# Substitutions in a minibinder against FliW

The target was FliW, a flagellar assembly factor from Paenibacillus. Its site combined an exposed strand flanked by acidic side chains with a largely hydrophobic surface of loops and helices.

Target sequence: MIKLNTTSLGEIEVAEDQIIAFPEGIPGFGEYRSFTILPIEPGLPFAYLQSVDEERIHFVVVNPFVVFSAYDIEIDQETQTDLQISDPTEVEVWCILAIKDTLEAATVNLLAPIIINSKQRIGKQVILHDSSYAARHLLSELIQQSAAEDKERVRCWCYREN

Starting binder, 90 residues: MKKKKKPKRIKLTLEVFLAKNAKKIKKLAKALKKVIKKAKGKSPKEIVKAIAKALKKFGYDGDYFFLVLRKNGFDPEEFYRLLIFILKNQ

Here is the predicted structure of the unmutated complex.
Amino acid sequence: MIKLNTTSLGEIEVAEDQIIAFPEGIPGFGEYRSFTILPIEPGLPFAYLQSVDEERIHFVVVNPFVVFSAYDIEIDQETQTDLQISDPTEVEVWCILAIKDTLEAATVNLLAPIIINSKQRIGKQVILHDSSYAARHLLSELIQQSAAEDKERVRCWCYREN
Amino acid sequence: MKKKKKPKRIKLTLEVFLAKNAKKIKKLAKALKKVIKKAKGKSPKEIVKAIAKALKKFGYDGDYFFLVLRKNGFDPEEFYRLLIFILKNQ
Repeated sequence: MIKLNTTSLGEIEVAEDQIIAFPEGIPGFGEYRSFTILPIEPGLPFAYLQSVDEERIHFVVVNPFVVFSAYDIEIDQETQTDLQISDPTEVEVWCILAIKDTLEAATVNLLAPIIINSKQRIGKQVILHDSSYAARHLLSELIQQSAAEDKERVRCWCYREN
Repeated sequence: MKKKKKPKRIKLTLEVFLAKNAKKIKKLAKALKKVIKKAKGKSPKEIVKAIAKALKKFGYDGDYFFLVLRKNGFDPEEFYRLLIFILKNQ
């Protein structure tokens, strides 16, 4: 167990088998090569991608398939080789969530997902050069687009006003 | 050994994610219907807390939360507002 005093979740303990190697780091943060995934809130598809080496370094990430049901990516042979991936069940996918000024303007980087081999515990941020995705998609629009594609709904449970 | 060909490309979609977790998603959907029925008329913050508490109690993880709720008739725009509300308290 490793103790971290994170700015995101305070003091936590991380098992060594929960540490994910990023051999190339993350672009702009190449010196940080060990991360762990820390769920932010039970029941929500958000987490911190937390550096094990520098407690002040983290990214907020989201499971893109949960918030955007049409998300569809392919990983090329170079990435499969780098991450030792042979089959989709070995793969975790996270996208960086950026909150610049307000949470209402939060954006998801669908162009450059974080790809993790969950078995080998290695990860990489991969740029999807052939995709039509952008680095900044409004989270609210992604959720709304997913709702429009889901044909068997809908009741709103969230309203507290009449 | 005989492995001469690698997979050309590996496709990652919602279908792949759901297939990995199909049984867990079914159990979660059943549990959430019950919780949501009891939470009718409560504030969005209270509803999110009740769902999170129930997920802990039943041992379900939250990766499927919004997928289950959408399939059971919940408005994603209201979920976006709840997400923003929760993140403001982080």

All structures and binding outcomes described here came from computational prediction, not from measurement.

Binder I10 and L12 initially paired, backbone to backbone, with target I75 and I73, while the binder's helices covered target L44, F46, F65, V66, L103 and I143. Each trial was built on and compared with the reference, the best design up to that point.

## Trial 1: K4Y/K11R/T13S

K4Y/K11R/T13S left computed binding essentially unchanged and was not kept. On the binder's strand, R11 preserved the salt bridge to target D72 and added one to E74, but binder R9 lost its packing there. Serine, like threonine, touched target D72, and position 4 made no lasting contact.

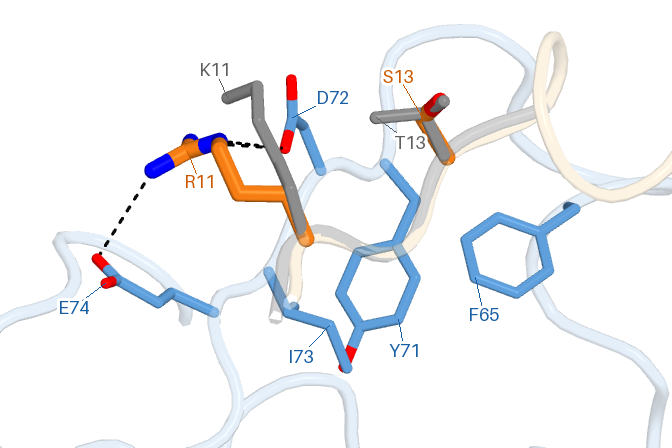
K11R and T13S near target D72, I73 and E74, with old side chains gray, new ones orange and target residues blue. Dashes in these pictures mark polar contacts in a single prediction; the text counts only contacts that most of the models share.

## Trial 2: K3F/K56R/D63S

K3F/K56R/D63S was predicted to bind more tightly and became the reference. Position 3 stayed free, and R56 lay against target P42 as lysine had. In helix 3, aspartate had grazed target N63 and V66; in the shifted pose, serine grazed L44, P45 and V66. Removing a charge beside that hydrophobic patch may have helped, though no substitution was isolated.

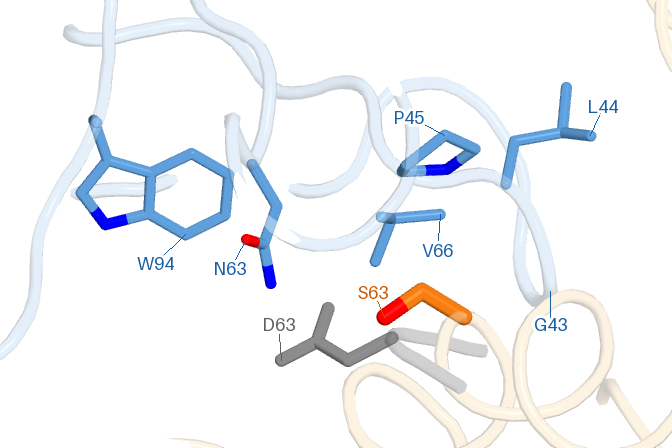
D63S near target L44, P45, N63 and V66.

## Trial 3: L67H

L67H made binding far less likely, by the model, and was dropped. This helix 3 leucine had rested on target V66, and the variant could not be placed reliably. A polar imidazole probably suited that nonpolar contact poorly.

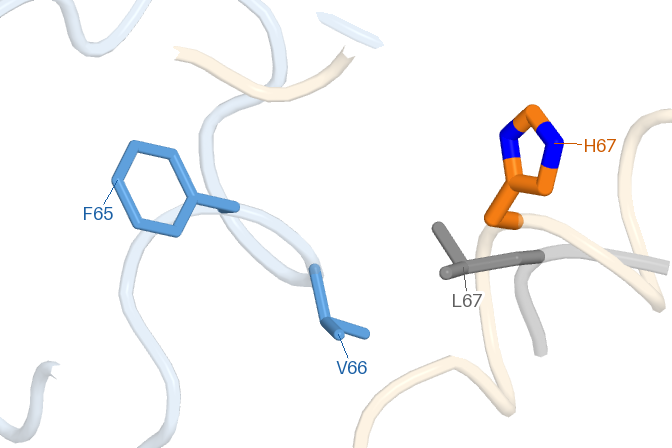
L67H beside target F65 and V66.

## Trial 4: F65S/L83M

With F65S/L83M, computed binding rose sharply, and both substitutions were carried forward. Binder F65 had lacked a stable contact, whereas serine sat against target G43. In helix 4, leucine had touched target F46 and L103; methionine covered L44, P45 and F46 as the pose moved. A small residue and a flexible one plausibly fitted this target loop better, but their contributions could not be separated.

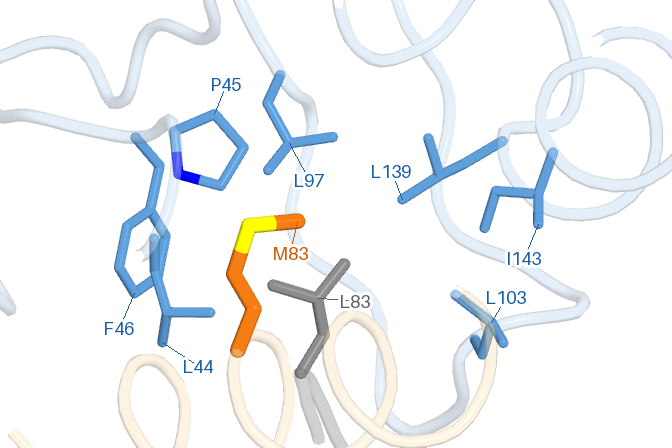
L83M among target L44, P45, F46 and L103.

## Trial 5: I10P/T13S

I10P/T13S was expected to reduce affinity and was set aside. Proline kept the backbone hydrogen bond to target I75 but lost isoleucine's contact with D87, and serine only brushed D72. Binder K8 also lost its hydrogen bond to target Q80, suggesting a less well seated strand.

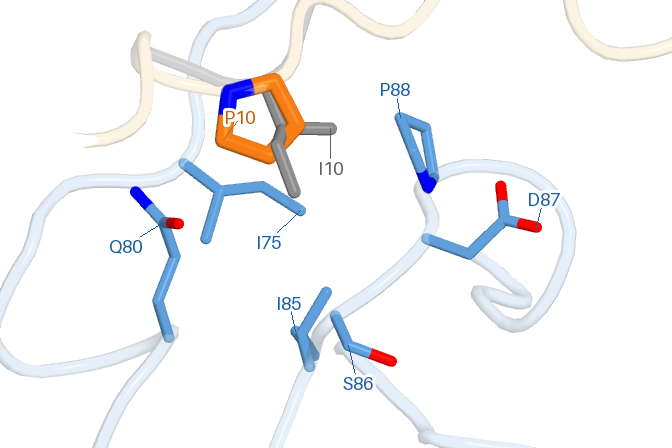
I10P near target I75, Q80, D87 and P88.

## Trial 6: P76G

P76G was predicted to bind far more weakly, so the reference stood. The proline in helix 4 had packed against target I143, which glycine scarcely reached, and binder F79 left target L44. Glycine probably cost both hydrophobic surface and rigidity at the start of the helix.

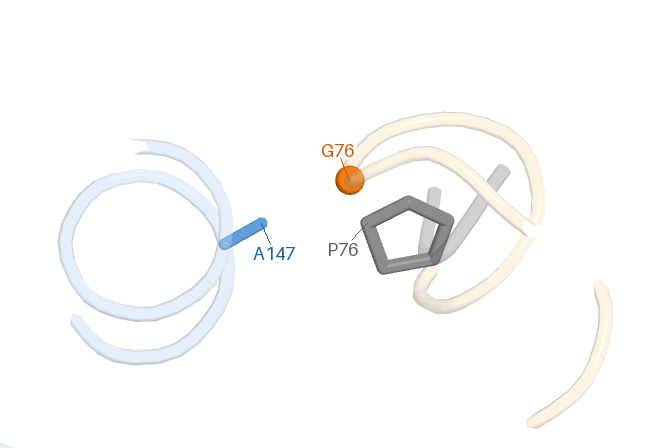
P76G near target A147, with the old binder overlaid on the new pose.

## Trial 7: K4Y/T13S/L55I

Computed binding went down with K4Y/T13S/L55I, which was discarded. Y4 stayed free, and S13 loosened against target D72. In helix 2, isoleucine gained a contact with target G43 that leucine had lacked, but binder A52 and Y60 both left target P42. The β-branched side chain may have disturbed the fit against this loop.

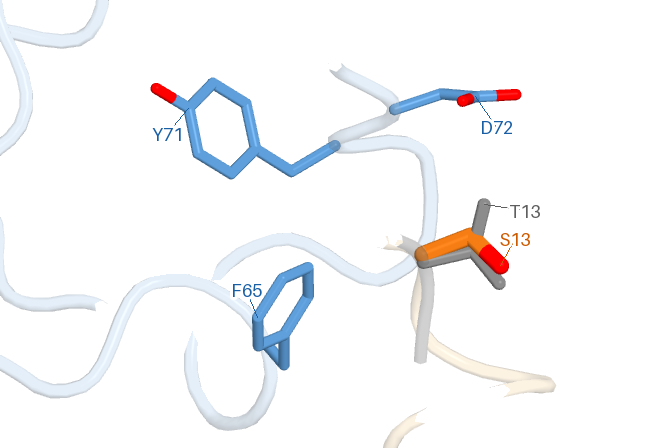
T13S beside target F65, Y71 and D72.

## Trial 8: T13S/Y60P/R70M

T13S/Y60P/R70M was expected to reduce affinity greatly and was not kept. Binder R70 had hydrogen-bonded to the backbone of target V66 and formed a salt bridge with D150; methionine could do neither. Y60P removed packing on target P42 and may have distorted helix 3, while S13 again only grazed target D72. Either helix substitution could have accounted for the drop.

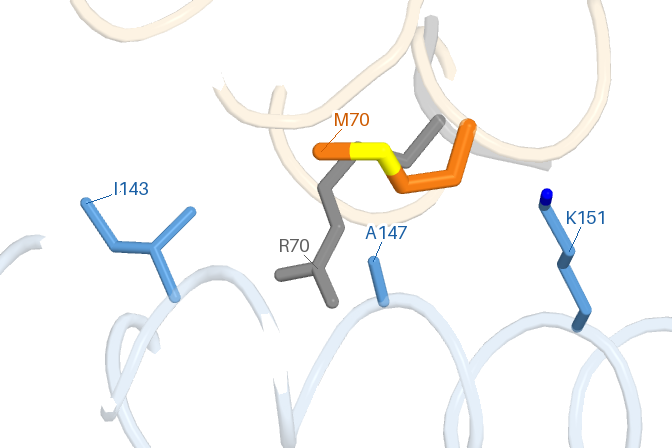
R70M near target I143, A147 and K151, with the old binder overlaid on the new pose.

## Trial 9: Y80M

Y80M was less likely to bind, by the model, and tyrosine stayed. The ring in helix 4 had lain on target I143, whereas methionine turned to F46 and L103. The pose shifted, giving up contacts elsewhere with target P42 and L44, for which the new packing apparently did not compensate.

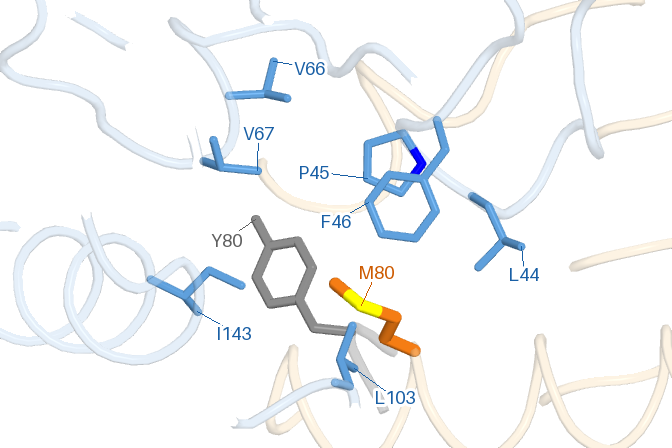
Y80M among target F46, L103 and I143.

## Trial 10: K20V/F79D/R81V

Computed binding fell steeply with K20V/F79D/R81V, and the variant was dropped. It had no reliable pose. In the reference, binder K20 had hydrogen-bonded to the backbone of target V91, binder F79 had covered target L44, and binder R81 had been free. A carboxylate facing leucine and the removal of lysine's amine were both plausible costs.

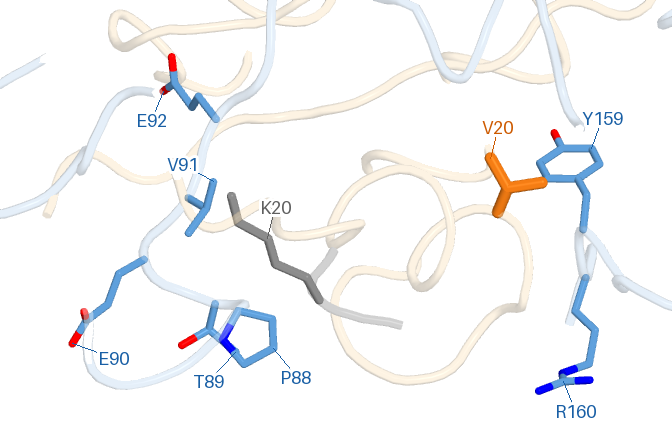
K20V near target T89 and V91, with the variant overlaid on the earlier design's pose.

## Trial 11: T13S

T13S alone made no appreciable difference to predicted affinity, and threonine stayed. Without the methyl group, this loop residue merely brushed target F65, Y71 and D72. Its packing on target D72 therefore seemed dispensable, pointing to the accompanying substitutions in trials 5, 7 and 8.

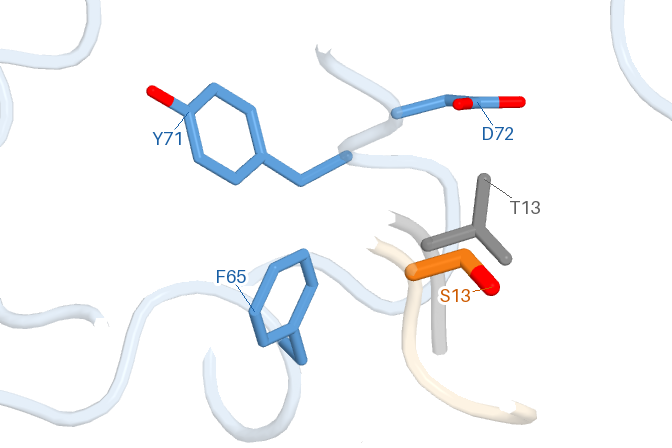
T13S with target F65, Y71 and D72.

## Trial 12: D75S

D75S was expected to enhance affinity and gave the new reference. Neither side chain at this loop position held a target contact, so the effect was presumably indirect. The pose shifted, bringing binder F17 onto target N63 and F65, and binder L55 onto target G43, while some contacts with target P42 and L44 disappeared.

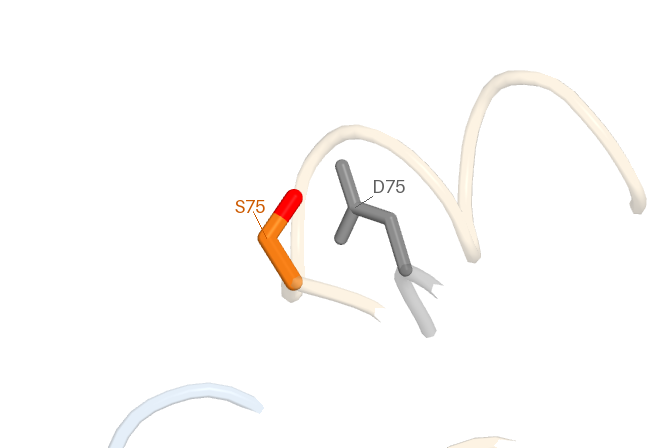
D75S, with no target residue close enough to be drawn.

## Trial 13: I10L

I10L was about as likely to bind as the reference, by the model, and was not adopted. Leucine lost target I85 and D87 but preserved the strand's hydrogen bond and its packing on target I75, Q80 and P88, which apparently sufficed.

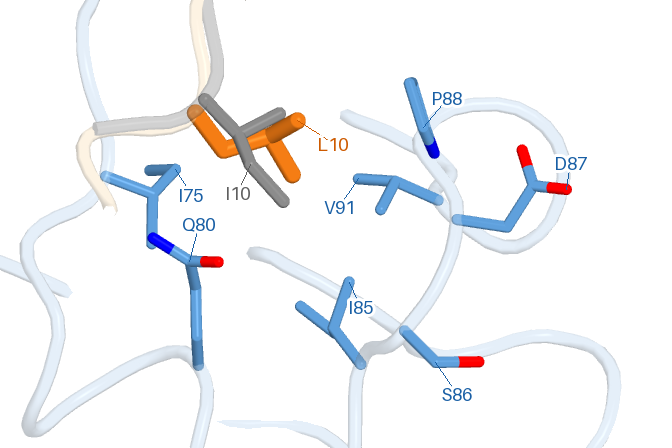
I10L among target I75, Q80, I85, D87 and P88.

## Trial 14: I10P

I10P on its own was predicted to bind more weakly and was discarded. Proline retained the same contacts as leucine had, so losing target I85 and D87 did not explain the result. More likely, its constrained backbone and missing amide hydrogen suited the strand poorly.

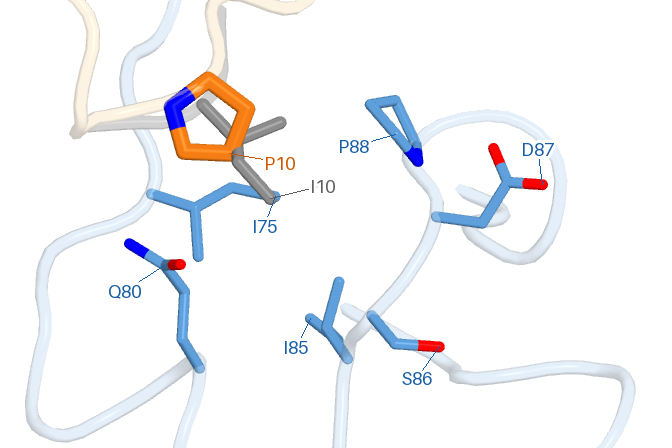
I10P among target I75, Q80, I85, D87 and P88.

## Trial 15: K20M/P76G/I84L

K20M/P76G/I84L sent computed binding far down, leaving the reference in place. In helix 1, methionine touched target P88 and T89 but lost lysine's hydrogen bonds to the T89 and V91 backbone. Glycine gave up most of proline's packing on target I143, Q144 and A147. Binder I84 had grazed target E104, whereas leucine met L103. Given trial 6, P76G alone might have explained the loss.

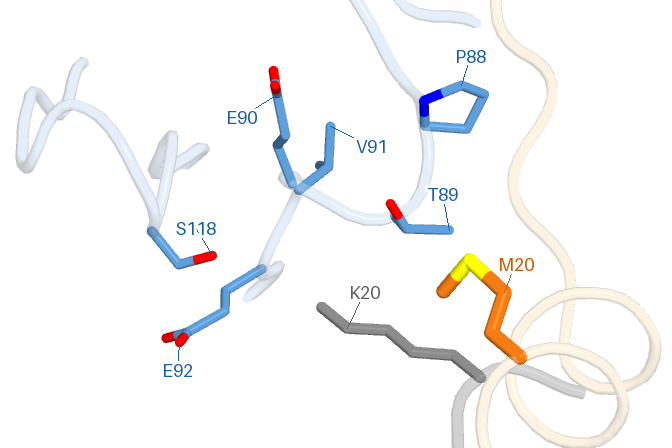
K20M near target P88, T89 and V91.

## Trial 16: I86V

I86V was predicted to bind much more weakly and was dropped. In helix 4, isoleucine had spanned target E41 and L44; the shorter valine touched L44 and F46. The pose moved, separating binder L55 from target G43 and binder F66 from target V67. That rearrangement may explain why one methylene mattered so much.

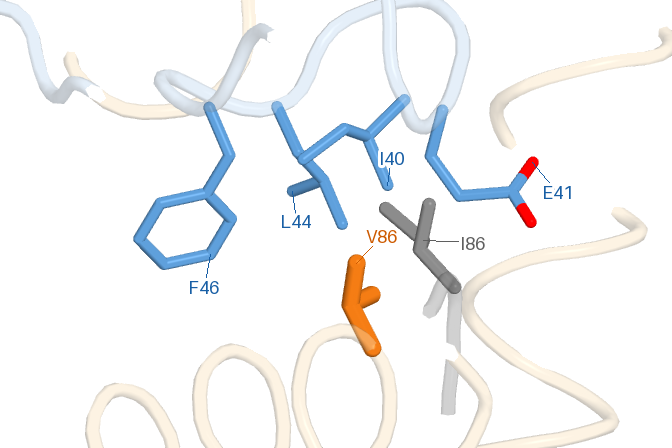
I86V near target E41, L44 and F46, with the old binder overlaid on the new pose.

## Trial 17: F3Y/E15Q

Computed binding held roughly level with F3Y/E15Q, which was not kept. Tyrosine lost phenylalanine's packing on target T81 and Q84, and glutamine lost the salt bridge from helix 1 to target R153. Those contacts seemed to contribute little.

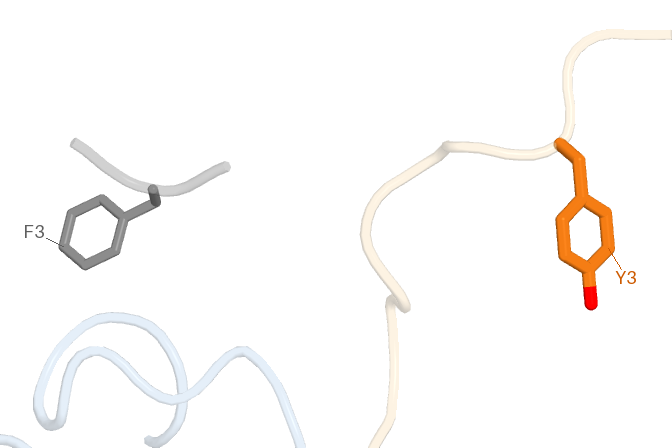
F3Y, with the old binder overlaid on the new pose and no target residue close enough to be drawn.

## The final design: K3F/K56R/D63S/F65S/D75S/L83M

The best design came from trial 12 and also carried the substitutions of trials 2 and 4. It was predicted to bind far more tightly than the starting binder, with a confidently modelled interface.

Final sequence: MKFKKKPKRIKLTLEVFLAKNAKKIKKLAKALKKVIKKAKGKSPKEIVKAIAKALRKFGYDGSYSFLVLRKNGFSPEEFYRLMIFILKNQ

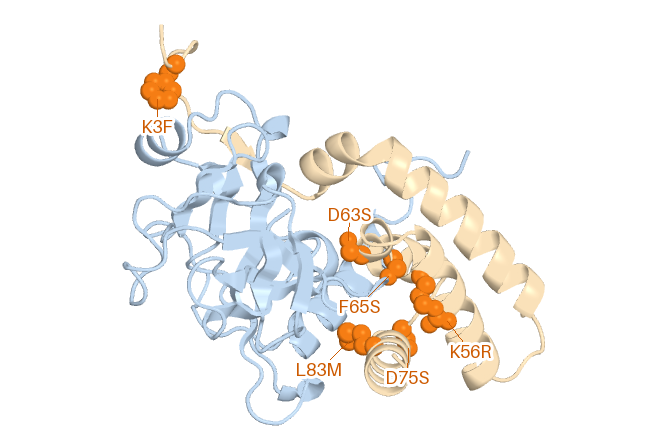
The final complex, with the target pale blue, the binder pale orange and side chains that differ from the start as orange spheres.

## What FliW wants from a binder

The predictions favored a binder strand paired with target I73 and I75, carrying L12 and either isoleucine or leucine at position 10. They also favored hydrophobic packing from the helices: L67 on target V66, P76 and Y80 on target I143, and M83 and a full-length I86 around target L44. Serines at binder positions 63, 65 and 75 accompanied the gains, though only D75S was tested alone.

Binder K20 and R70 donated hydrogen bonds to the target backbone and seemed worth preserving, although each was replaced only in combination. Adding a salt bridge at position 11 or removing one at 15 appeared to matter little. The predictions argued against proline at 10, histidine at 67, glycine at 76, methionine at 80 and valine at 86, and less certainly against an acidic side chain facing target L44.